# Tuning a minibinder against a *Brachyspira hampsonii* lipocalin-like domain-containing protein

The binder covers a stretch of β-sheet, with neighbouring loops and helices, on a lipocalin-like domain-containing protein from *Brachyspira hampsonii*. On this surface, a hydrophobic patch lies beside lysines and small polar side chains.

Target sequence: MLKKLLITSLLFTALFTLSCEKLKEAAGTVTGSVTGIESTYAGTWNLDLNNSASQLASSTITINNDGSMVFNYVVGKKNITFASSEILKIGNMYVATHKETVTSTSSSQEVKYSLNMTFNTTVTPNTVEVTYNEGNETDGTYYKGTFIKQ

Starting binder sequence: SKAKELAEVFRELFYATRKEIKELIKETTDPEIKKQLDIYLDNLEAAYNNTPYELRERKENGEGEDDDDKNVKILIRNIQFFLYIKIKVQQLFQ

The binder has 94 residues. Its helix 2 pairs acidic side chains with target Lys99 and Lys112, while helix 3 covers the patch around target Leu88, Ile90 and Val95. All structures and binding effects here are computed, and none has been tested experimentally. Each variant adds substitutions to the baseline, meaning the best binder so far.

## 1. D38I, R77G, F93Y

The predicted effect of D38I, R77G and F93Y is negative. Isoleucine cannot keep binder Asp38's salt bridge to target Lys99, and glycine removes the Arg77 side chain that rests on target Ile90 and Met93. Either loss could matter, but the variant cannot be placed reliably on the target. The baseline stays.

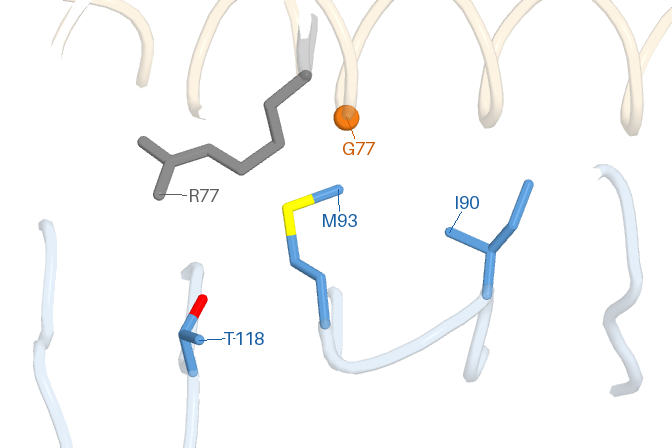
R77G near target Ile90 and Met93, with the old side chain gray, the new one orange and target residues blue. Here and below, any dashes link polar atoms that lie close in one sampled model; the text counts only contacts that most of the models share.

## 2. D38A, E45F, Q80R

Together, D38A, E45F and Q80R are predicted to weaken binding greatly. They remove the acids paired with target Lys99 and Lys112 and put a positive charge where binder Gln80 meets target Ala26 and Ile90. A poorer charge match is plausible, though the new arrangement is uncertain.

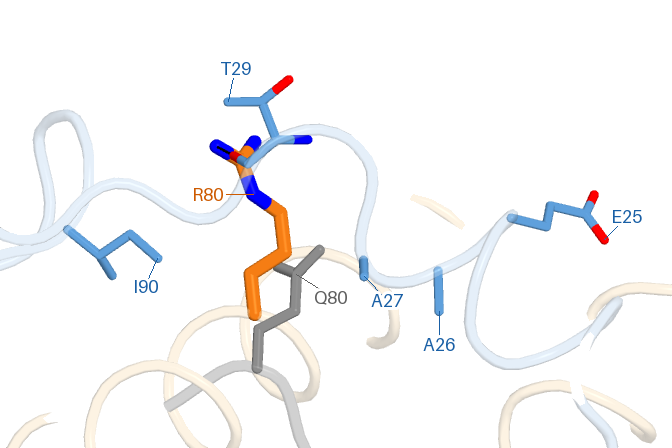
Q80R beside target Ala26 and Ile90.

## 3. N43D, N50Q, I87T

The variant with N43D, N50Q and I87T comes out far behind in the prediction. In the baseline, binder Asn43 lies against target Leu88 and hydrogen-bonds to Thr97, while binder Asn50 bonds to target Ser114 and Asn116. Burying a charge at position 43 may be costly, but there is no dependable model of the complex to check this.

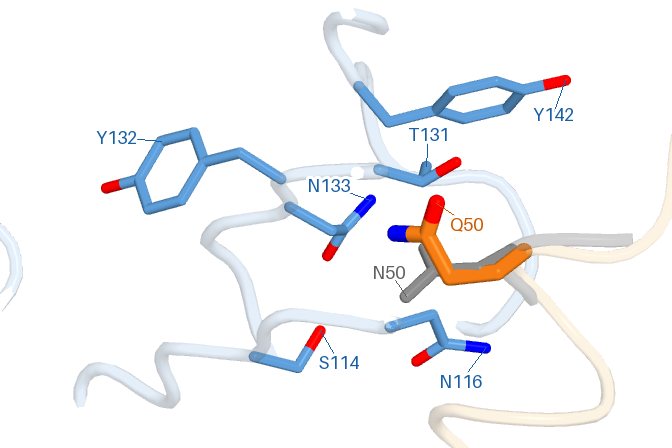
N50Q, overlaid on the baseline pose, near target Ser114, Asn116 and Thr131.

## 4. I85Y, F93W

I85Y and F93W are expected to hurt considerably. On helix 3, Ile85 only grazes target Leu88, and Phe93 has no lasting contact. These sparse contacts do not explain the loss, and the variant's position on the target is unresolved.

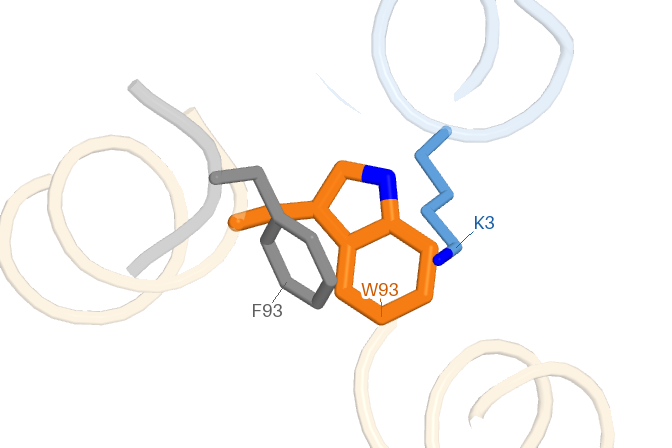
F93W, overlaid on the baseline pose, with target Lys3.

## 5. A16E, Y84L

With A16E and Y84L, the modelled interaction gets much stronger, and this variant becomes the baseline. On helix 3, Tyr84 lies against target Val30 and Leu88 and hydrogen-bonds to the Val34 backbone; leucine only brushes target Val30, Lys89 and Ile90. On helix 1, Glu16 loses alanine's faint contact with target Leu10.

The binder shifts, and its Asn50 gains a hydrogen bond to target Thr131. A smaller side chain at 84 may let the helices settle better, but neither substitution is tested alone.

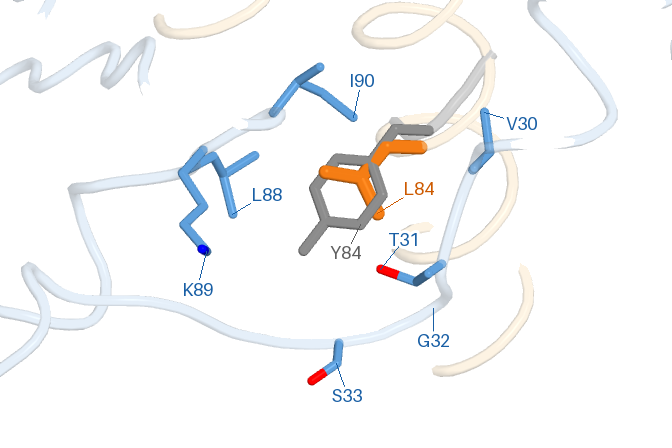
Y84L among target Val30, Leu88, Lys89 and Ile90.

## 6. L6E, E20R, L84A

L6E, E20R and L84A have a strongly negative predicted effect. Binder Ala84 sits against target Val30, binder Arg20 reaches target Leu10, and binder Glu6 skims target Leu18 and Lys22. As the binder moves, its Ile39 and Arg77 lose target Glu86 and Ile90, respectively. Removing two leucines may disturb its fold or its seating.

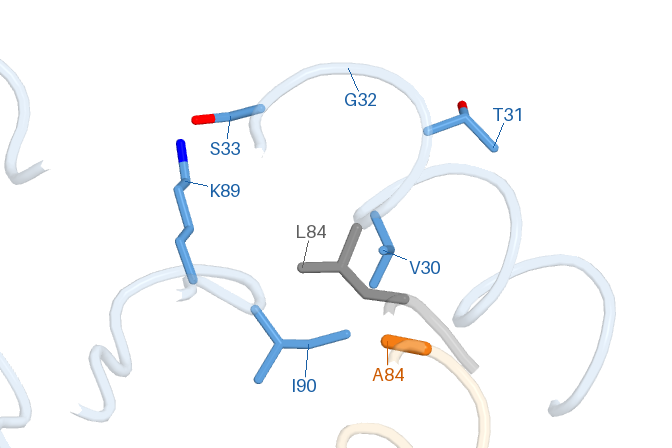
L84A near target Val30, Lys89 and Ile90.

## 7. T29D, N50F, K59R

T29D, N50F and K59R leave predicted binding about the same and are not kept. Binder Phe50 trades asparagine's hydrogen bond to target Thr131 for broad contact across the sheet, including Ser114, Asn116 and Tyr142. Binder Glu57 gains a salt bridge to target Lys144, while positions 29 and 59 stay off the interface. Added contacts need not yield a net gain.

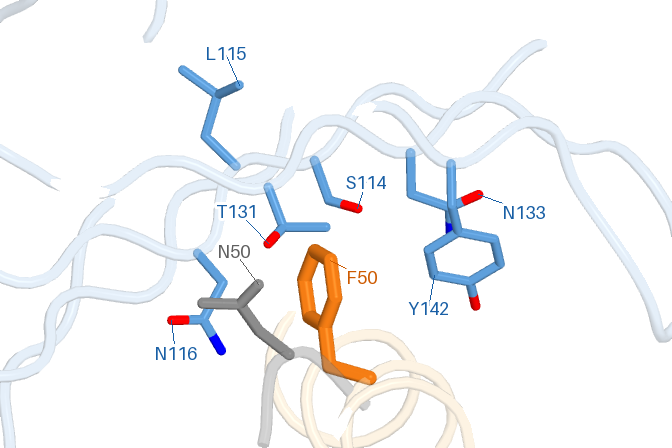
N50F over target Ser114, Asn116, Thr131 and Tyr142.

## 8. E8R, N50F, P52I

Combining E8R, N50F and P52I is predicted to strengthen binding, and all three enter the baseline. Binder Phe50 covers the same site as in variant 7. Binder Ile52 now meets target Thr138, and binder Asn49 engages target Glu137 and the Asn136 backbone.

Proline disrupts helical hydrogen bonding, so replacing it may help helix 2 fit this loop. Binder Arg8 makes no stable contact, but an indirect contribution remains possible.

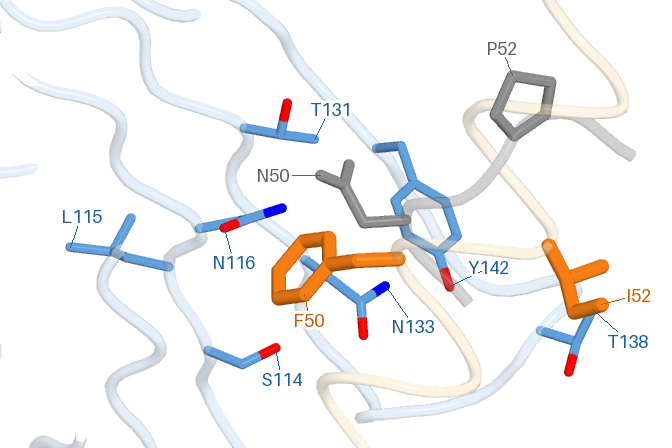
N50F and P52I with target Asn116, Thr131, Thr138 and Tyr142.

## 9. F50N, I76Q

F50N with I76Q comes out level in the prediction, so the baseline holds. The restored binder Asn50 packs only against target Asn116, and position 76 stays out of contact. Despite its wide footprint, the ring appears dispensable here.

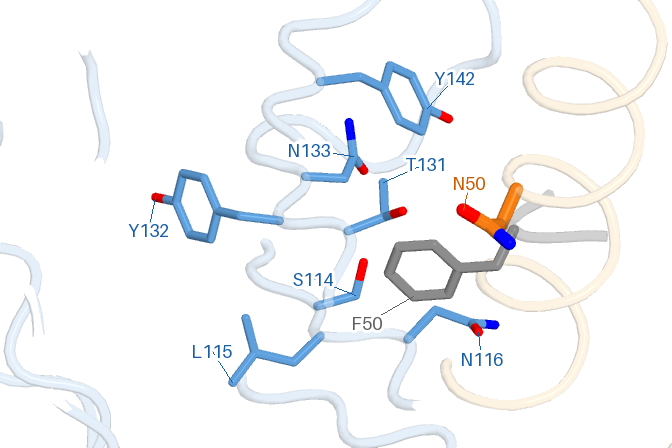
F50N facing target Ser114, Asn116 and Thr131.

## 10. L13E, E20Q, F81L

After L13E, E20Q and F81L, the modelled interaction is essentially unchanged. Binder Leu81 keeps target Leu88, Ile90 and Val95 but loses Lys89, so leucine seems sufficient for this hydrophobic patch. On helix 1, Gln20 gives up a hydrogen bond to target Ser9, and position 13 has no regular partner.

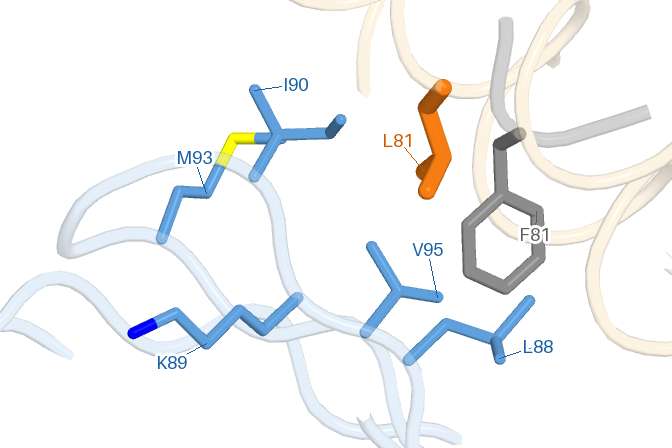
F81L against target Leu88, Ile90 and Val95.

## 11. E12K, F81L

The predicted effect of E12K and F81L is neutral. Binder Leu81 holds the same hydrophobic partners as in variant 10, and binder Arg77 and Ile85 pick up target Ile90 and Leu88, perhaps compensating for the ring. The charge reversal at position 12 lies outside the interface.

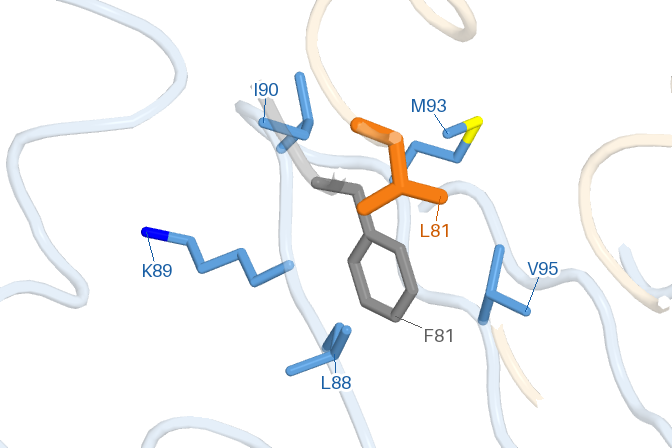
F81L with target Leu88, Lys89, Ile90 and Val95.

## 12. L6I, Q90M

L6I and Q90M are expected neither to help nor to hurt. Binder position 6 stays hydrophobic and out of contact. Binder Gln90 has only a glancing contact with target Leu6, so methionine probably forfeits little.

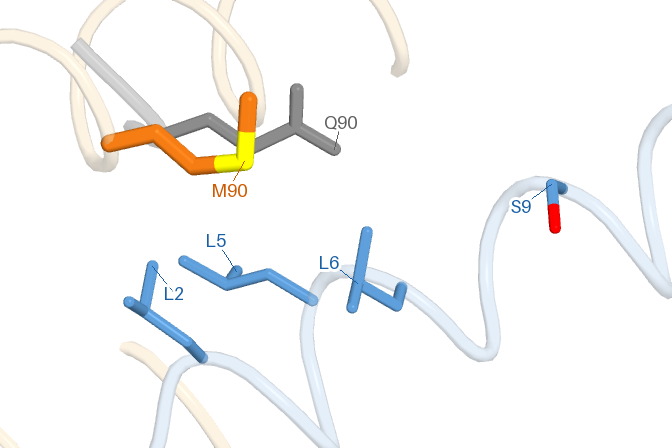
Q90M near target Leu2, Leu6 and Ser9.

## 13. T17I, A47G, K59R

T17I, A47G and K59R make no clear difference to predicted binding. Binder position 47 just reaches target Val95 as either alanine or glycine, and the other two sites lack stable contacts. Binder Ile52 loses target Thr138, suggesting that this contact is not essential.

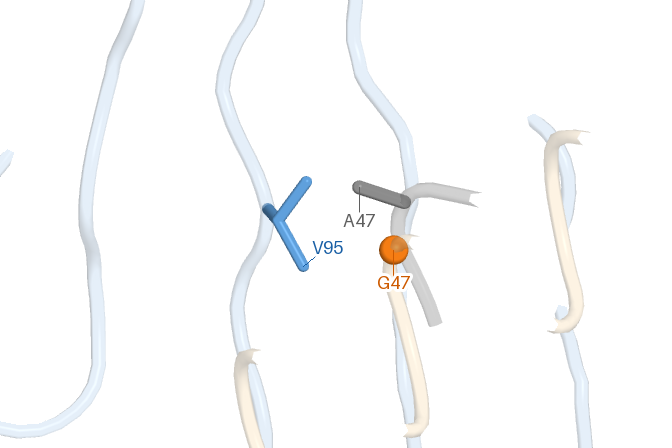
A47G beside target Val95.

## 14. F50N, I52V, K88L

The prediction puts F50N, I52V and K88L level with the baseline. On helix 2, Asn50 covers less of the sheet and Val52 no longer reaches target Thr138. On helix 3, the new leucine settles against target Val34 and Leu88. Gains and losses may cancel, or each may be small.

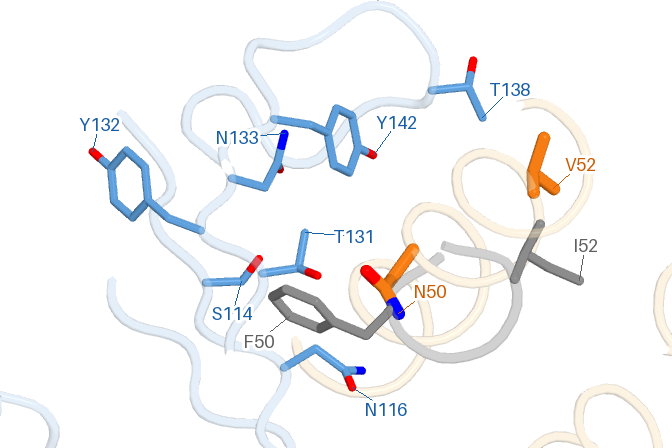
F50N and I52V with target Asn116, Thr131 and Thr138.

## 15. I39N, I76V

With I39N and I76V, predicted binding holds steady. Binder Ile39's packing against target Glu86 gives way to light contacts with Ser85, Glu86 and Thr97, a polar spot that plausibly accepts asparagine. Binder position 76 remains uninvolved.

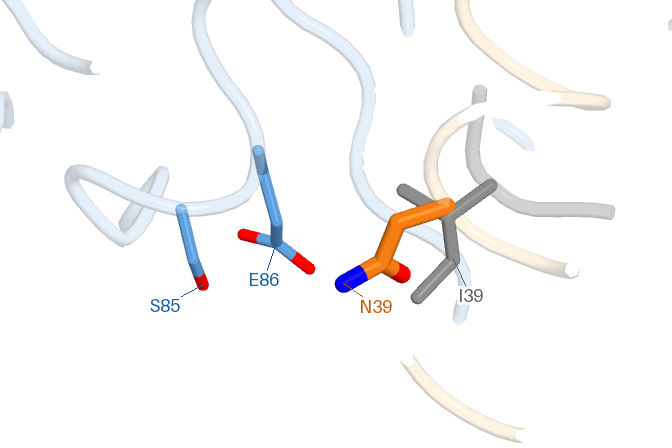
I39N next to target Ser85 and Glu86.

## 16. I52Q, R77H, I85M

The modelled interaction gets weaker with I52Q, R77H and I85M. Binder His77 gains a hydrogen bond to the target Ile90 backbone, and binder Met85 leans on target Leu88. However, binder Gln52 loses target Thr138, and the salt bridge from binder Arg56 to target Asp139 breaks. Binder Gln80 and Phe81 also shed contacts, so the shifted arrangement may cost more than it gains.

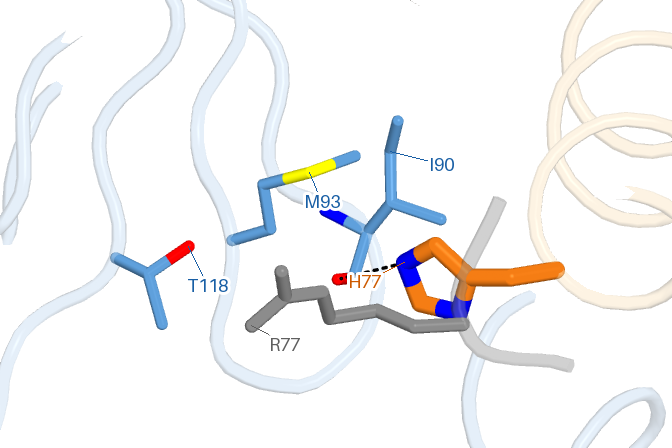
R77H near target Ile90 and Met93.

## 17. L13Y, A46T, N49D

L13Y, A46T and N49D are predicted to weaken binding sharply. In the baseline, binder Asn49 hydrogen-bonds to target Asn136 and Thr138, and the backbone of binder Ala46 also bonds to that asparagine. The variant loses these bonds, along with salt bridges to target Lys112 and Asp139.

Binder Thr46 instead bonds to target Thr97 and Ser114, and binder Tyr13 meets target Leu10. Aspartate's side chain cannot donate hydrogen bonds and may be repelled by the acidic loop, though the other substitutions could share the blame.

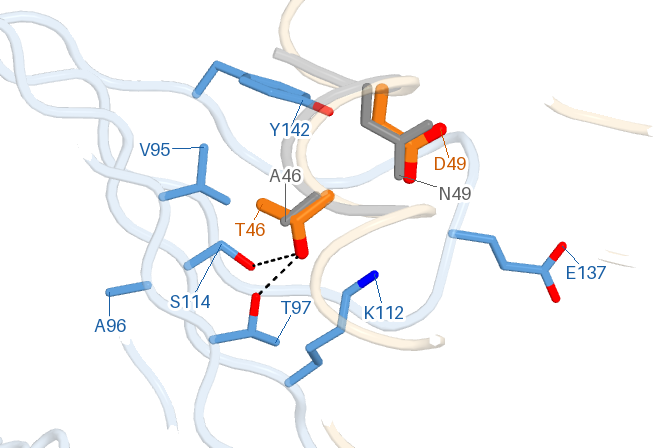
A46T and N49D among target Thr97, Lys112, Ser114 and Glu137.

## 18. E12I, E23F, E45Y

E12I, E23F and E45Y have a roughly neutral predicted effect and are not kept. The two helix 1 sites stay clear of the target. Binder Tyr45 loses the salt bridge to target Lys112, perhaps cheaply because binder Asp42 also pairs with that lysine.

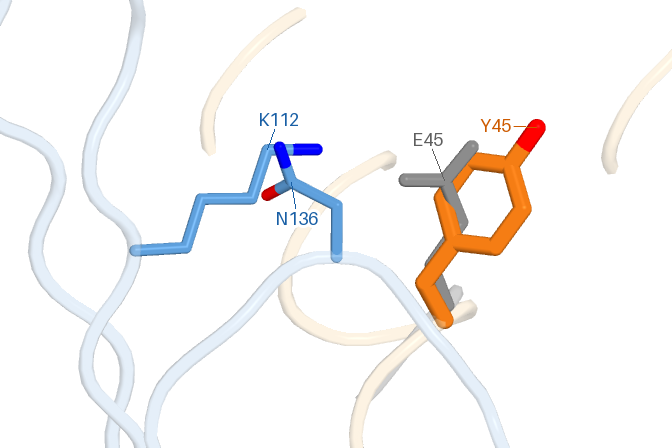
E45Y near target Lys112 and Asn136.

## The final design

Variant 8 is the best overall and comes out far ahead of the start in the prediction. It carries A16E and Y84L from variant 5, plus E8R, N50F and P52I.

Final binder sequence: SKAKELARVFRELFYETRKEIKELIKETTDPEIKKQLDIYLDNLEAAYNFTIYELRERKENGEGEDDDDKNVKILIRNIQFFLLIKIKVQQLFQ

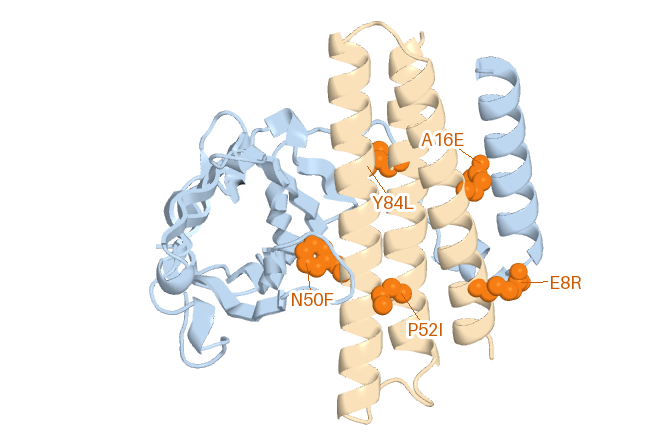
The final complex, with the target pale blue, the binder pale orange and side chains that differ from the start as orange spheres.

## What this target wants from a binder

The predictions favor a largely polar helix 2 across the target's sheet and loop. Binder Asp38 and Asp42 supply acids for target Lys99 and Lys112, while binder Asn43 and Asn49 offer neutral amides to target Thr97 and the Asn136 loop. Binder Arg56 and Glu57 complement target Asp139 and Lys144. The favored design has isoleucine in place of proline at 52, and position 50 accepts phenylalanine or asparagine.

On helix 3, they favor hydrophobic side chains facing target Val30, Leu88, Ile90 and Val95: phenylalanine or leucine at 81, and leucine at 84. Designs with tyrosine or alanine at 84 fare much worse in the models, and both variants replacing binder Arg77 fall behind.

The predictions also argue against removing the binder's acid at 38, turning the amides at 43 or 49 into acids, charging position 6, or enlarging 85 and 93 together. Each warning comes from combined substitutions, so the share of any one position remains an inference.